# A helical minibinder against a bacterial MarR family regulator

The starting design was a 68-residue minibinder that laid two helices across a largely helical surface of its target, a bacterial MarR family winged helix-turn-helix transcriptional regulator.

Target sequence: MTATKPEREEAFVFMRQIVREHGRAGEEWIRERDISLEQGYILGYLIDHPGSIQRDVARAMHRGEANASSMLQKLERRGLVERRAEAGNDRVKRVYVTPEGAALINGLDTAMAGVDKQVLACLTVEQRTALRDILRTVATHLDTATIVAS

Starting design: PPLSDSEVIAVILVNARVVFEAFLEDKREARRRGEGDGDEEGERELEERLREINIDLFFVFRYLRRHS

Modelled complex:
Amino acid sequence: MTATKPEREEAFVFMRQIVREHGRAGEEWIRERDISLEQGYILGYLIDHPGSIQRDVARAMHRGEANASSMLQKLERRGLVERRAEAGNDRVKRVYVTPEGAALINGLDTAMAGVDKQVLACLTVEQRTALRDILRTVATHLDTATIVAS
Amino acid sequence: PPLSDSEVIAVILVNARVVFEAFLEDKREARRRGEGDGDEEGERELEERLREINIDLFFVFRYLRRHS
């Protein structure tokens, strides 16, 4: 079933509103923890890729190395990451999340899931299915691959 | 089978990413042709939106991976 042009325009406005509300709610959650959502991402990345170097982090963030260095420095000053020299030393410093940093990221993904439920609380199962199908149709019309991957 | 709340949000975010990527490419193409003078701020805004969506998707998929 192919979406018409007016349906695509309405879906775009709707998606934009949901993205804004989801992002705002997530940022409200982390405000009391004095980190940005991007810093939370860095912590999560490092849990999944312990011992990454600065260039790896910059690549994952899609940012320059100077920006990544600045953010890692801020996290290190707060005790959320640490840098360790490779065995015997020295020019290679690998970045690891601390237990405090790990605790923050665990709480964040759970809180994001709670926000997901809150955002969608008014929809029935049938409405959720219809929403998924409408959005899939819109994405297919943009002539790009549309993948919901886990 | 019905989608969980986080699965629905993932679908929304993936589709929003596709739409925003298309808009960003349109702006970049117009600039390459010399049209749309100086909408560099608009491009930067879209780039920031996309970065935020990618971060949201990371946490949503991480949650789904850990709790499904």

The binder's first helix ran from the target's Asp116, Leu120 and Arg128 toward its Phe12 and Arg16. The second helix passed over target residues Val19, His22, Tyr41 and Leu108, with salt bridges to Arg63, Asp48 and Asp109. Each mutant was made from the baseline, meaning the best design up to that point, and compared with it. All structures and binding changes were computed rather than measured, and reflect how a predictive model judged each interface.

## 1. D56A

The D56A mutant ranked about level with the starting design, which remained the baseline. Asp56, in the binder's second helix, had rested against the target's His22, whereas alanine hardly reached it. The aspartate therefore seemed to contribute little on balance.

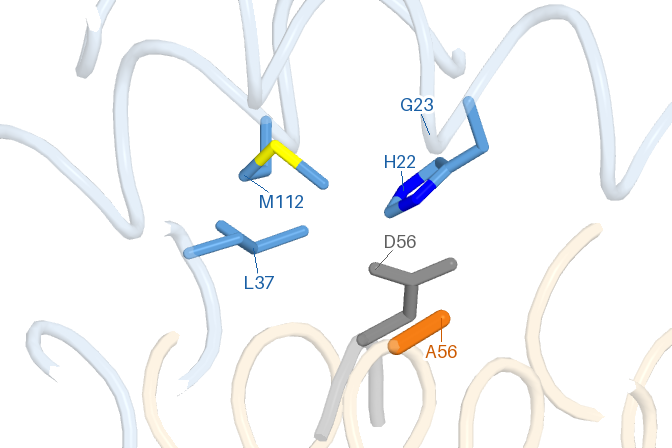
D56A, with the old side chain in gray, the new one in orange, and target residues His22, Gly23, Leu37 and Met112 in blue. Dashes in these pictures mark polar contacts in a single prediction; the discussion ignores those that don't recur across predictions.

## 2. D56Q

With D56Q, the design was predicted to bind far better, and it became the baseline. Where aspartate had only leaned on the target's His22, glutamine hydrogen-bonded to that residue and to the backbone of target Val19, and also touched Gly23. A longer, neutral side chain able to donate hydrogen bonds probably suited this site. An unfavorable pairing of binder Glu52 with target Glu27 also vanished, but it had done so in D56A without benefit.

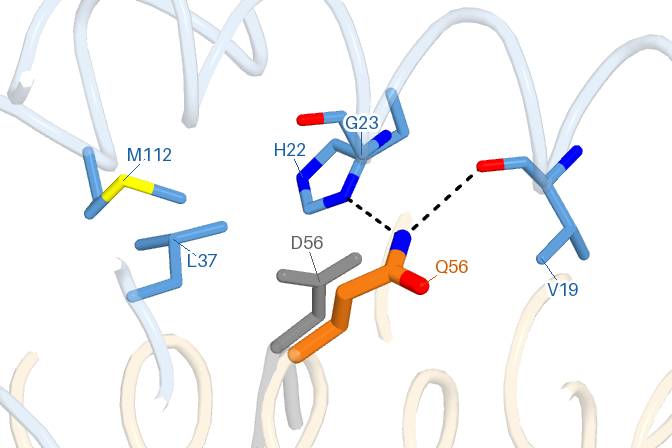
D56Q beside target residues Val19, His22 and Gly23.

## 3. F61R

F61R was predicted to be tolerated, without improving on the baseline. Phe61 of the binder's second helix had lain against Ile147 and Ser150 at the target's C-terminus, and arginine met neighboring Ala149 instead. This end of the target apparently had no particular need for an aromatic partner.

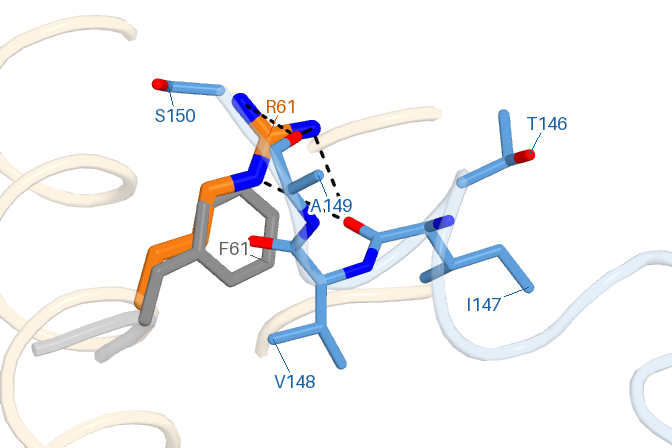
F61R and the target's C-terminal residues, including Ile147, Ala149 and Ser150.

## 4. R51K

The ranking scarcely moved with R51K, so arginine was retained. On the binder's second helix, Arg51 had hydrogen-bonded to the backbone of target His62 while lying against the similarly charged Arg63 in the same loop. Lysine simply touched His62. Losing a hydrogen bond and relieving a repulsion may have roughly cancelled.

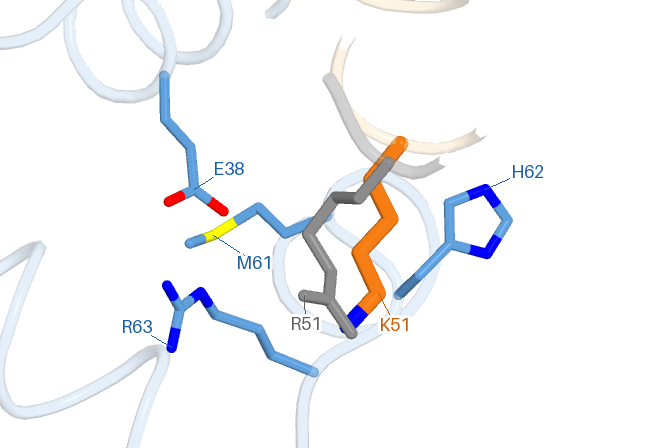
R51K near the target's Met61, His62 and Arg63.

## 5. D5E

D5E left predicted binding essentially unchanged and was not carried forward. Near the start of the binder's first helix, Asp5 had formed a salt bridge with target Arg128 and touched Asp116, Lys117 and Leu120. Glutamate reproduced all of these interactions, suggesting room for its extra methylene group.

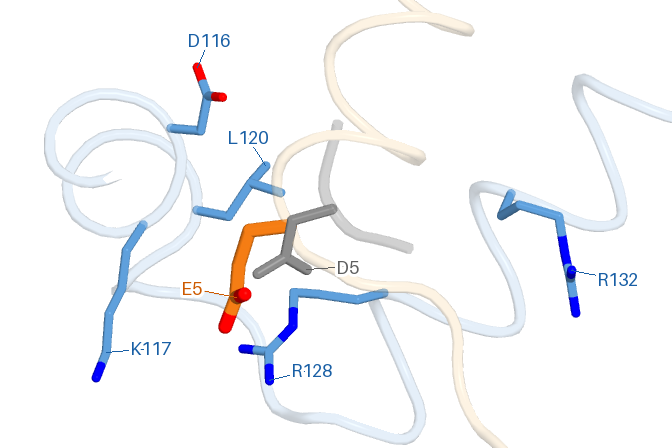
D5E among target residues Asp116, Lys117, Leu120 and Arg128.

## 6. F58R

The F58R mutant ranked worse and was set aside. Phe58, on the binder's second helix, had covered the target's Tyr41 and Gly44. Arginine kept the tyrosine contact and hydrogen-bonded to target His62, but binder Arg51 lost its own bond to that residue, and binder Ile55 parted from Tyr41. A glycine leaves a shallow hollow on a helix, which a flat ring probably covered better than a charged chain could.

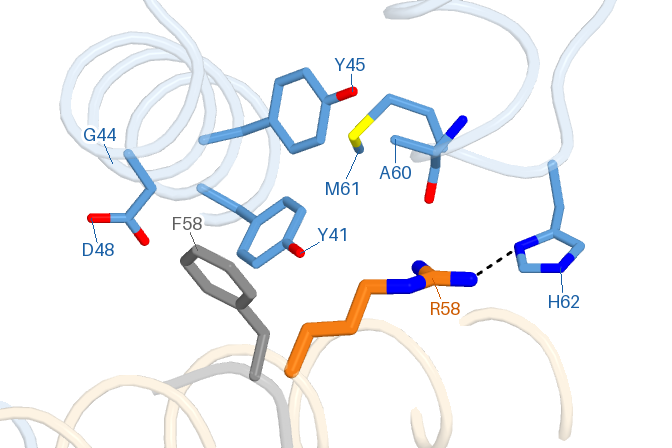
F58R with target residues Tyr41, Gly44, Tyr45 and His62.

## 7. F59N

F59N was predicted to be severely damaging, and phenylalanine stayed. From the binder's second helix, Phe59 had reached into a largely hydrophobic pocket formed by target Leu37, Gly40, Tyr41, Leu108 and Met112. Asparagine only grazed the target's Leu108 and Asp109. The small polar amide most likely left the pocket underfilled and gave up much of the benefit of burying nonpolar surface.

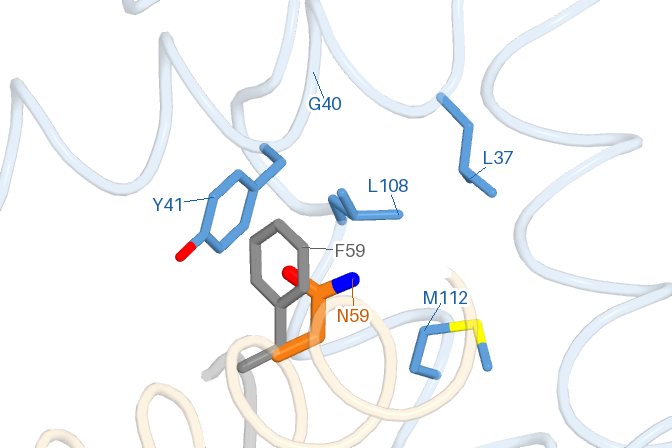
F59N amid the target's Leu37, Gly40, Tyr41, Leu108 and Met112.

## 8. Q56Y

The design carrying Q56Y was predicted to bind worse than the baseline, which kept its glutamine. Tyrosine spread further over the target, reaching Leu37 and Met112 and hydrogen-bonding to Glu27, but it forfeited the hydrogen bonds to His22 and the Val19 backbone. Binder Phe59 also lost touch with target Leu37. Well-placed polar bonds seemed to matter more here than broad coverage.

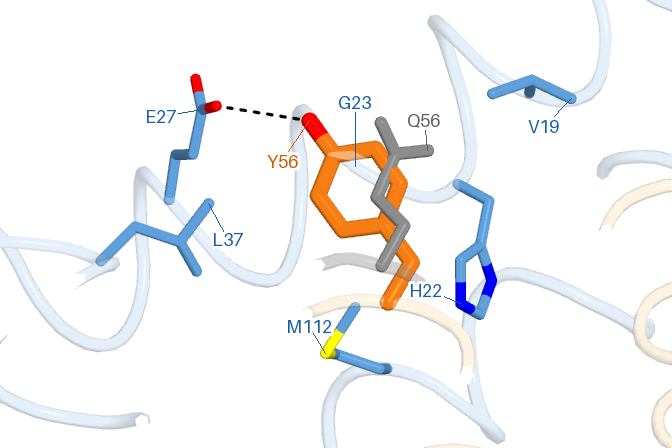
Q56Y alongside target residues Val19, His22, Glu27, Leu37 and Met112.

## 9. I9F

I9F ranked worse and was dropped. In the binder's first helix, Ile9 had nestled among target His22, Asp116, Val119 and Leu120. Phenylalanine exchanged the Val119 contact for one with target Ile18. Although the binder's N-terminus gained contacts, the rigid ring may have been an awkward fit between these target helices.

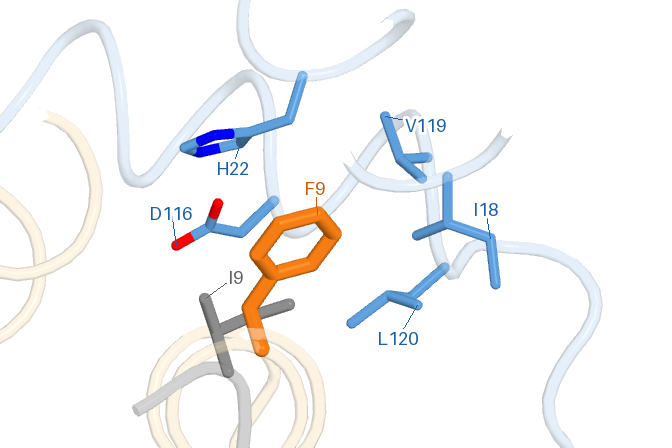
I9F surrounded by target Ile18, His22, Asp116, Val119 and Leu120.

## 10. I53K

I53K was predicted to be damaging, leaving the baseline as it was. Both isoleucine and lysine at this second-helix position touched the target's Val19, but the binder's first helix lost contacts with target Met15 and Val119. Placing a charge beside a nonpolar side chain may have been costly and may have disturbed the seating of the binder.

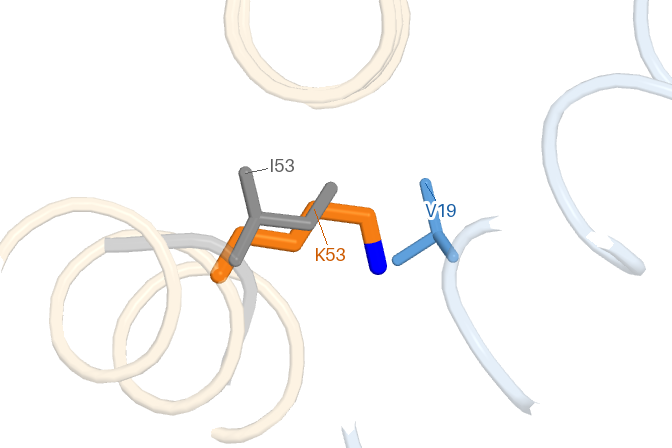
I53K next to the target's Val19.

## 11. I55H

The I55H mutation made no appreciable difference to the ranking and was not adopted. Ile55 of the binder's second helix had contacted target Leu37, Glu38 and Tyr41, and histidine preserved all but the leucine contact. This partly polar patch appeared to accept either side chain.

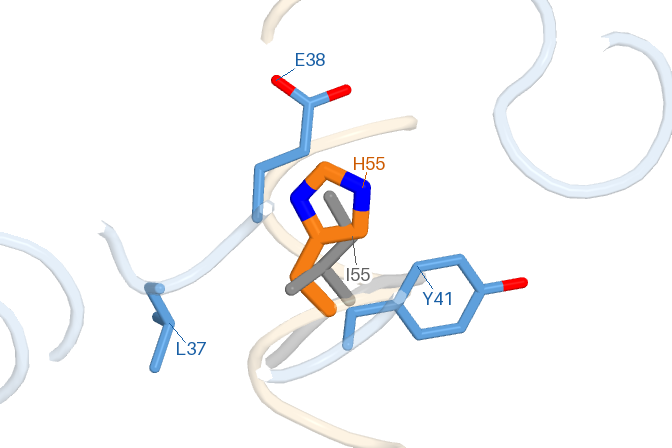
I55H facing target residues Leu37, Glu38 and Tyr41.

## 12. I9M

I9M was predicted to be advantageous and joined D56Q in the baseline. Methionine touched the same target residues as isoleucine, namely His22, Asp116, Val119 and Leu120, so its partners alone did not explain the gain. Its flexible, unbranched chain may have fitted the space better than either isoleucine or phenylalanine. Nearby, binder Leu3 gained a backbone hydrogen bond to target Arg128 and a contact with Leu131.

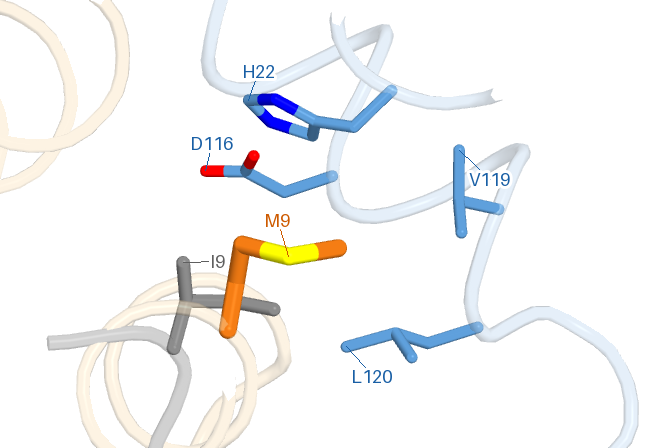
I9M among the target's His22, Asp116, Val119 and Leu120.

## 13. D26N

The D26N mutant was predicted to bind about as well as the baseline and did not replace it. Asp26, in the binder's first helix, had formed a salt bridge with target Arg8, whereas asparagine made no lasting contact with the target. Ion pairs at the edge of an interface often yield little because water competes for both partners, as may have happened here.

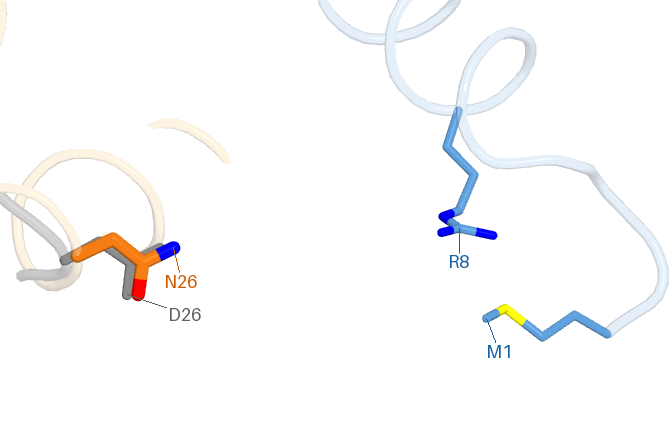
D26N near target residues Met1 and Arg8.

## 14. Y63N

Y63N ranked on a par with the baseline, which was retained. Late in the binder's second helix, Tyr63 had lain across target Asp109, Thr110 and Ala113, while asparagine merely brushed Ala113. The ring's contacts apparently added little, in contrast to those of binder Phe59 one turn away.

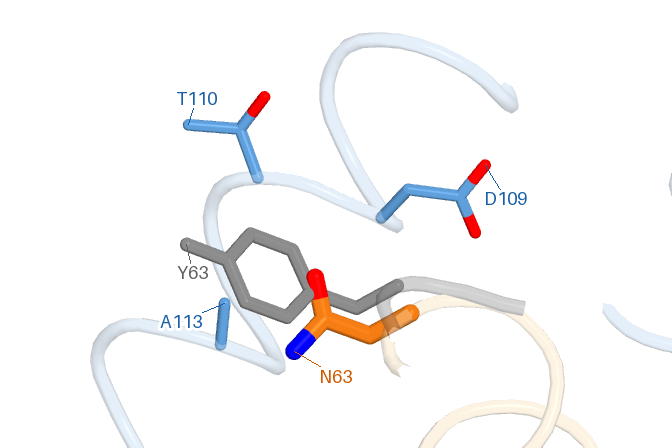
Y63N opposite the target's Asp109, Thr110 and Ala113.

## 15. Y63L

Y63L was predicted to be tolerated but offered no advantage, so tyrosine remained. Leucine kept the contacts with target Asp109 and Ala113 and traded Thr110 for Met112. With aromatic, polar and aliphatic residues all ranking alike, this position looked permissive.

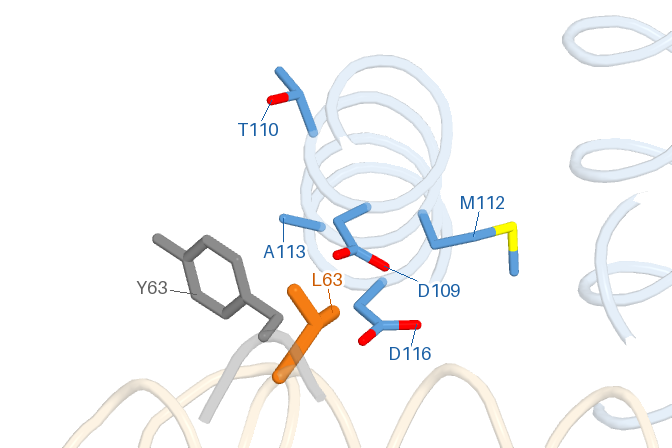
Y63L with target residues Asp109, Thr110, Met112 and Ala113.

## 16. F59W

The F59W mutant ranked better and became the new baseline. Tryptophan held on to phenylalanine's contacts with target Gly40, Tyr41, Leu108 and Met112, gave up Leu37, and extended to Ile105 and Asp109. The larger indole probably filled the pocket more completely, a reading consistent with the steep predicted loss on shrinking this residue to asparagine.

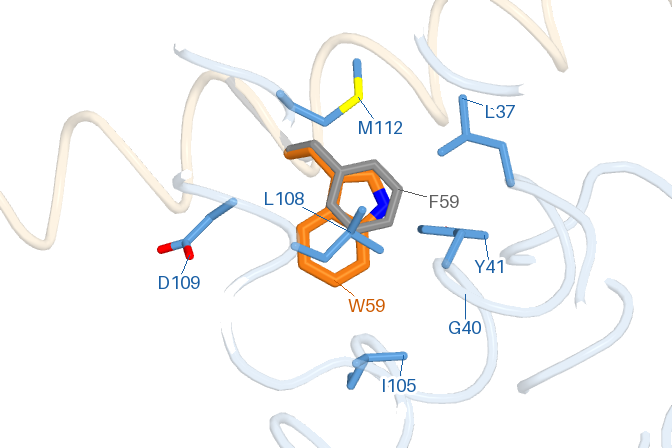
F59W amid target residues including Gly40, Tyr41, Ile105, Leu108 and Met112.

## 17. I53W

With I53W, the design was predicted to bind far worse, and isoleucine was kept. Tryptophan still touched only the target's Val19, and binder Arg62 even gained a salt bridge with target Asp109, so the contacts did not account for the decline. One possibility is that the site could not comfortably hold so bulky a ring.

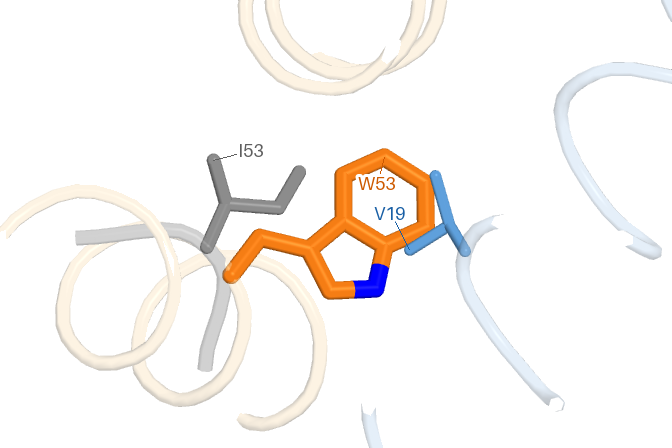
I53W beside target residue Val19.

## 18. R49F

The R49F mutant was predicted to bind better and took over as the baseline. Arg49, on the binder's second helix, had made no consistent contact with the target, whereas phenylalanine settled against target Arg16, Val19 and Arg20. Arginines offer aliphatic stems and flat charged groups that both pair well with aromatic rings. The gain plausibly came from this packing, perhaps helped by removing a positive charge near a positive patch.

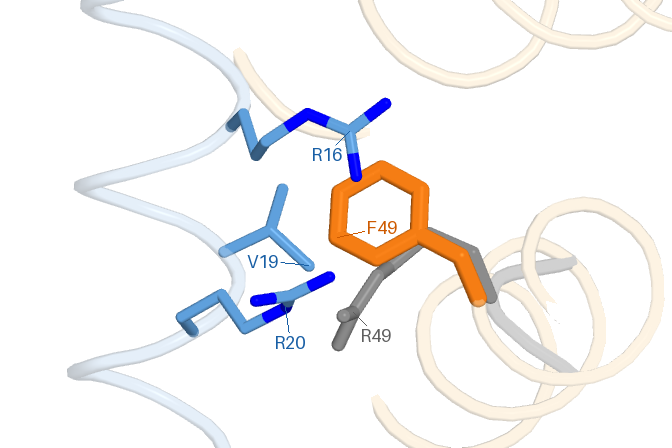
R49F with the target's Arg16, Val19 and Arg20.

## 19. D5Q

D5Q was predicted to be neutral and was not taken up. Glutamine at this first-helix position lost the salt bridge to target Arg128 but still lay against that residue and Lys117, and touched Leu120 in place of Asp116. A negative charge here thus seemed dispensable.

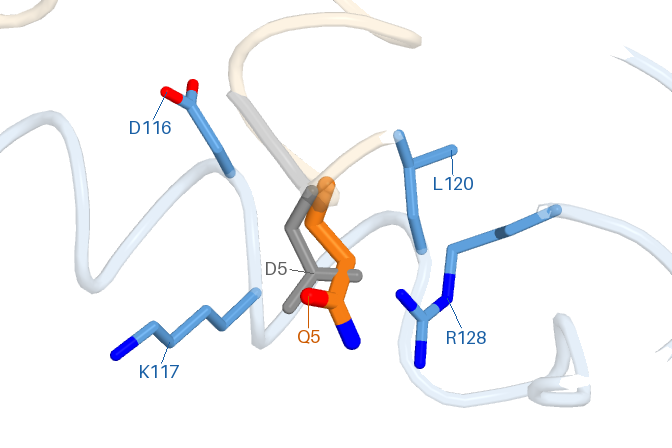
D5Q near target residues Asp116, Lys117, Leu120 and Arg128.

## The best-ranked design

The overall best design was I9M+R49F+D56Q+F59W. It ranked far better than the starting design, and its interface was predicted with confidence.

Final design: PPLSDSEVMAVILVNARVVFEAFLEDKREARRRGEGDGDEEGERELEEFLREINIQLFWVFRYLRRHS

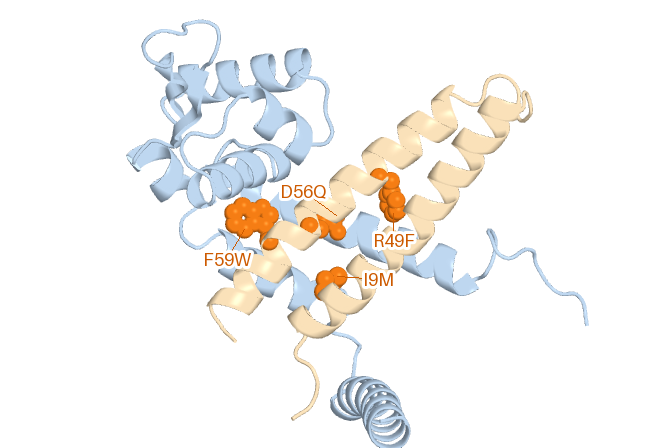
The whole final complex, with the target in pale blue, the binder in pale orange, and the side chains of I9M+R49F+D56Q+F59W as orange spheres.

## What the target wanted from a binder

The predictions favored a closely fitted, largely nonpolar face on the binder's second helix. Position 59 called for a large aromatic residue, with tryptophan the best tried, in the pocket between the target's Tyr41 and Leu108. Phenylalanine was preferred to arginine both at position 58, over target Tyr41 and Gly44, and at position 49, against target Arg16, Val19 and Arg20. Within this face, glutamine at position 56 supplied hydrogen bonds to the target's His22 and Val19 backbone. On the first helix, flexible methionine was favored at position 9.

The predictions argued against a small polar residue at binder position 59, an aromatic ring in place of the favored residues at 9 and 56, and either lysine or tryptophan at 53, where compact, nonpolar isoleucine ranked best. Binder positions 5, 26, 51, 55, 61 and 63 accepted the substitutions tried, even those that removed a salt bridge. Overall, the predictions favored side chains matched to the size of each nonpolar site, together with well-placed neutral hydrogen bonds, over bulk or charge alone.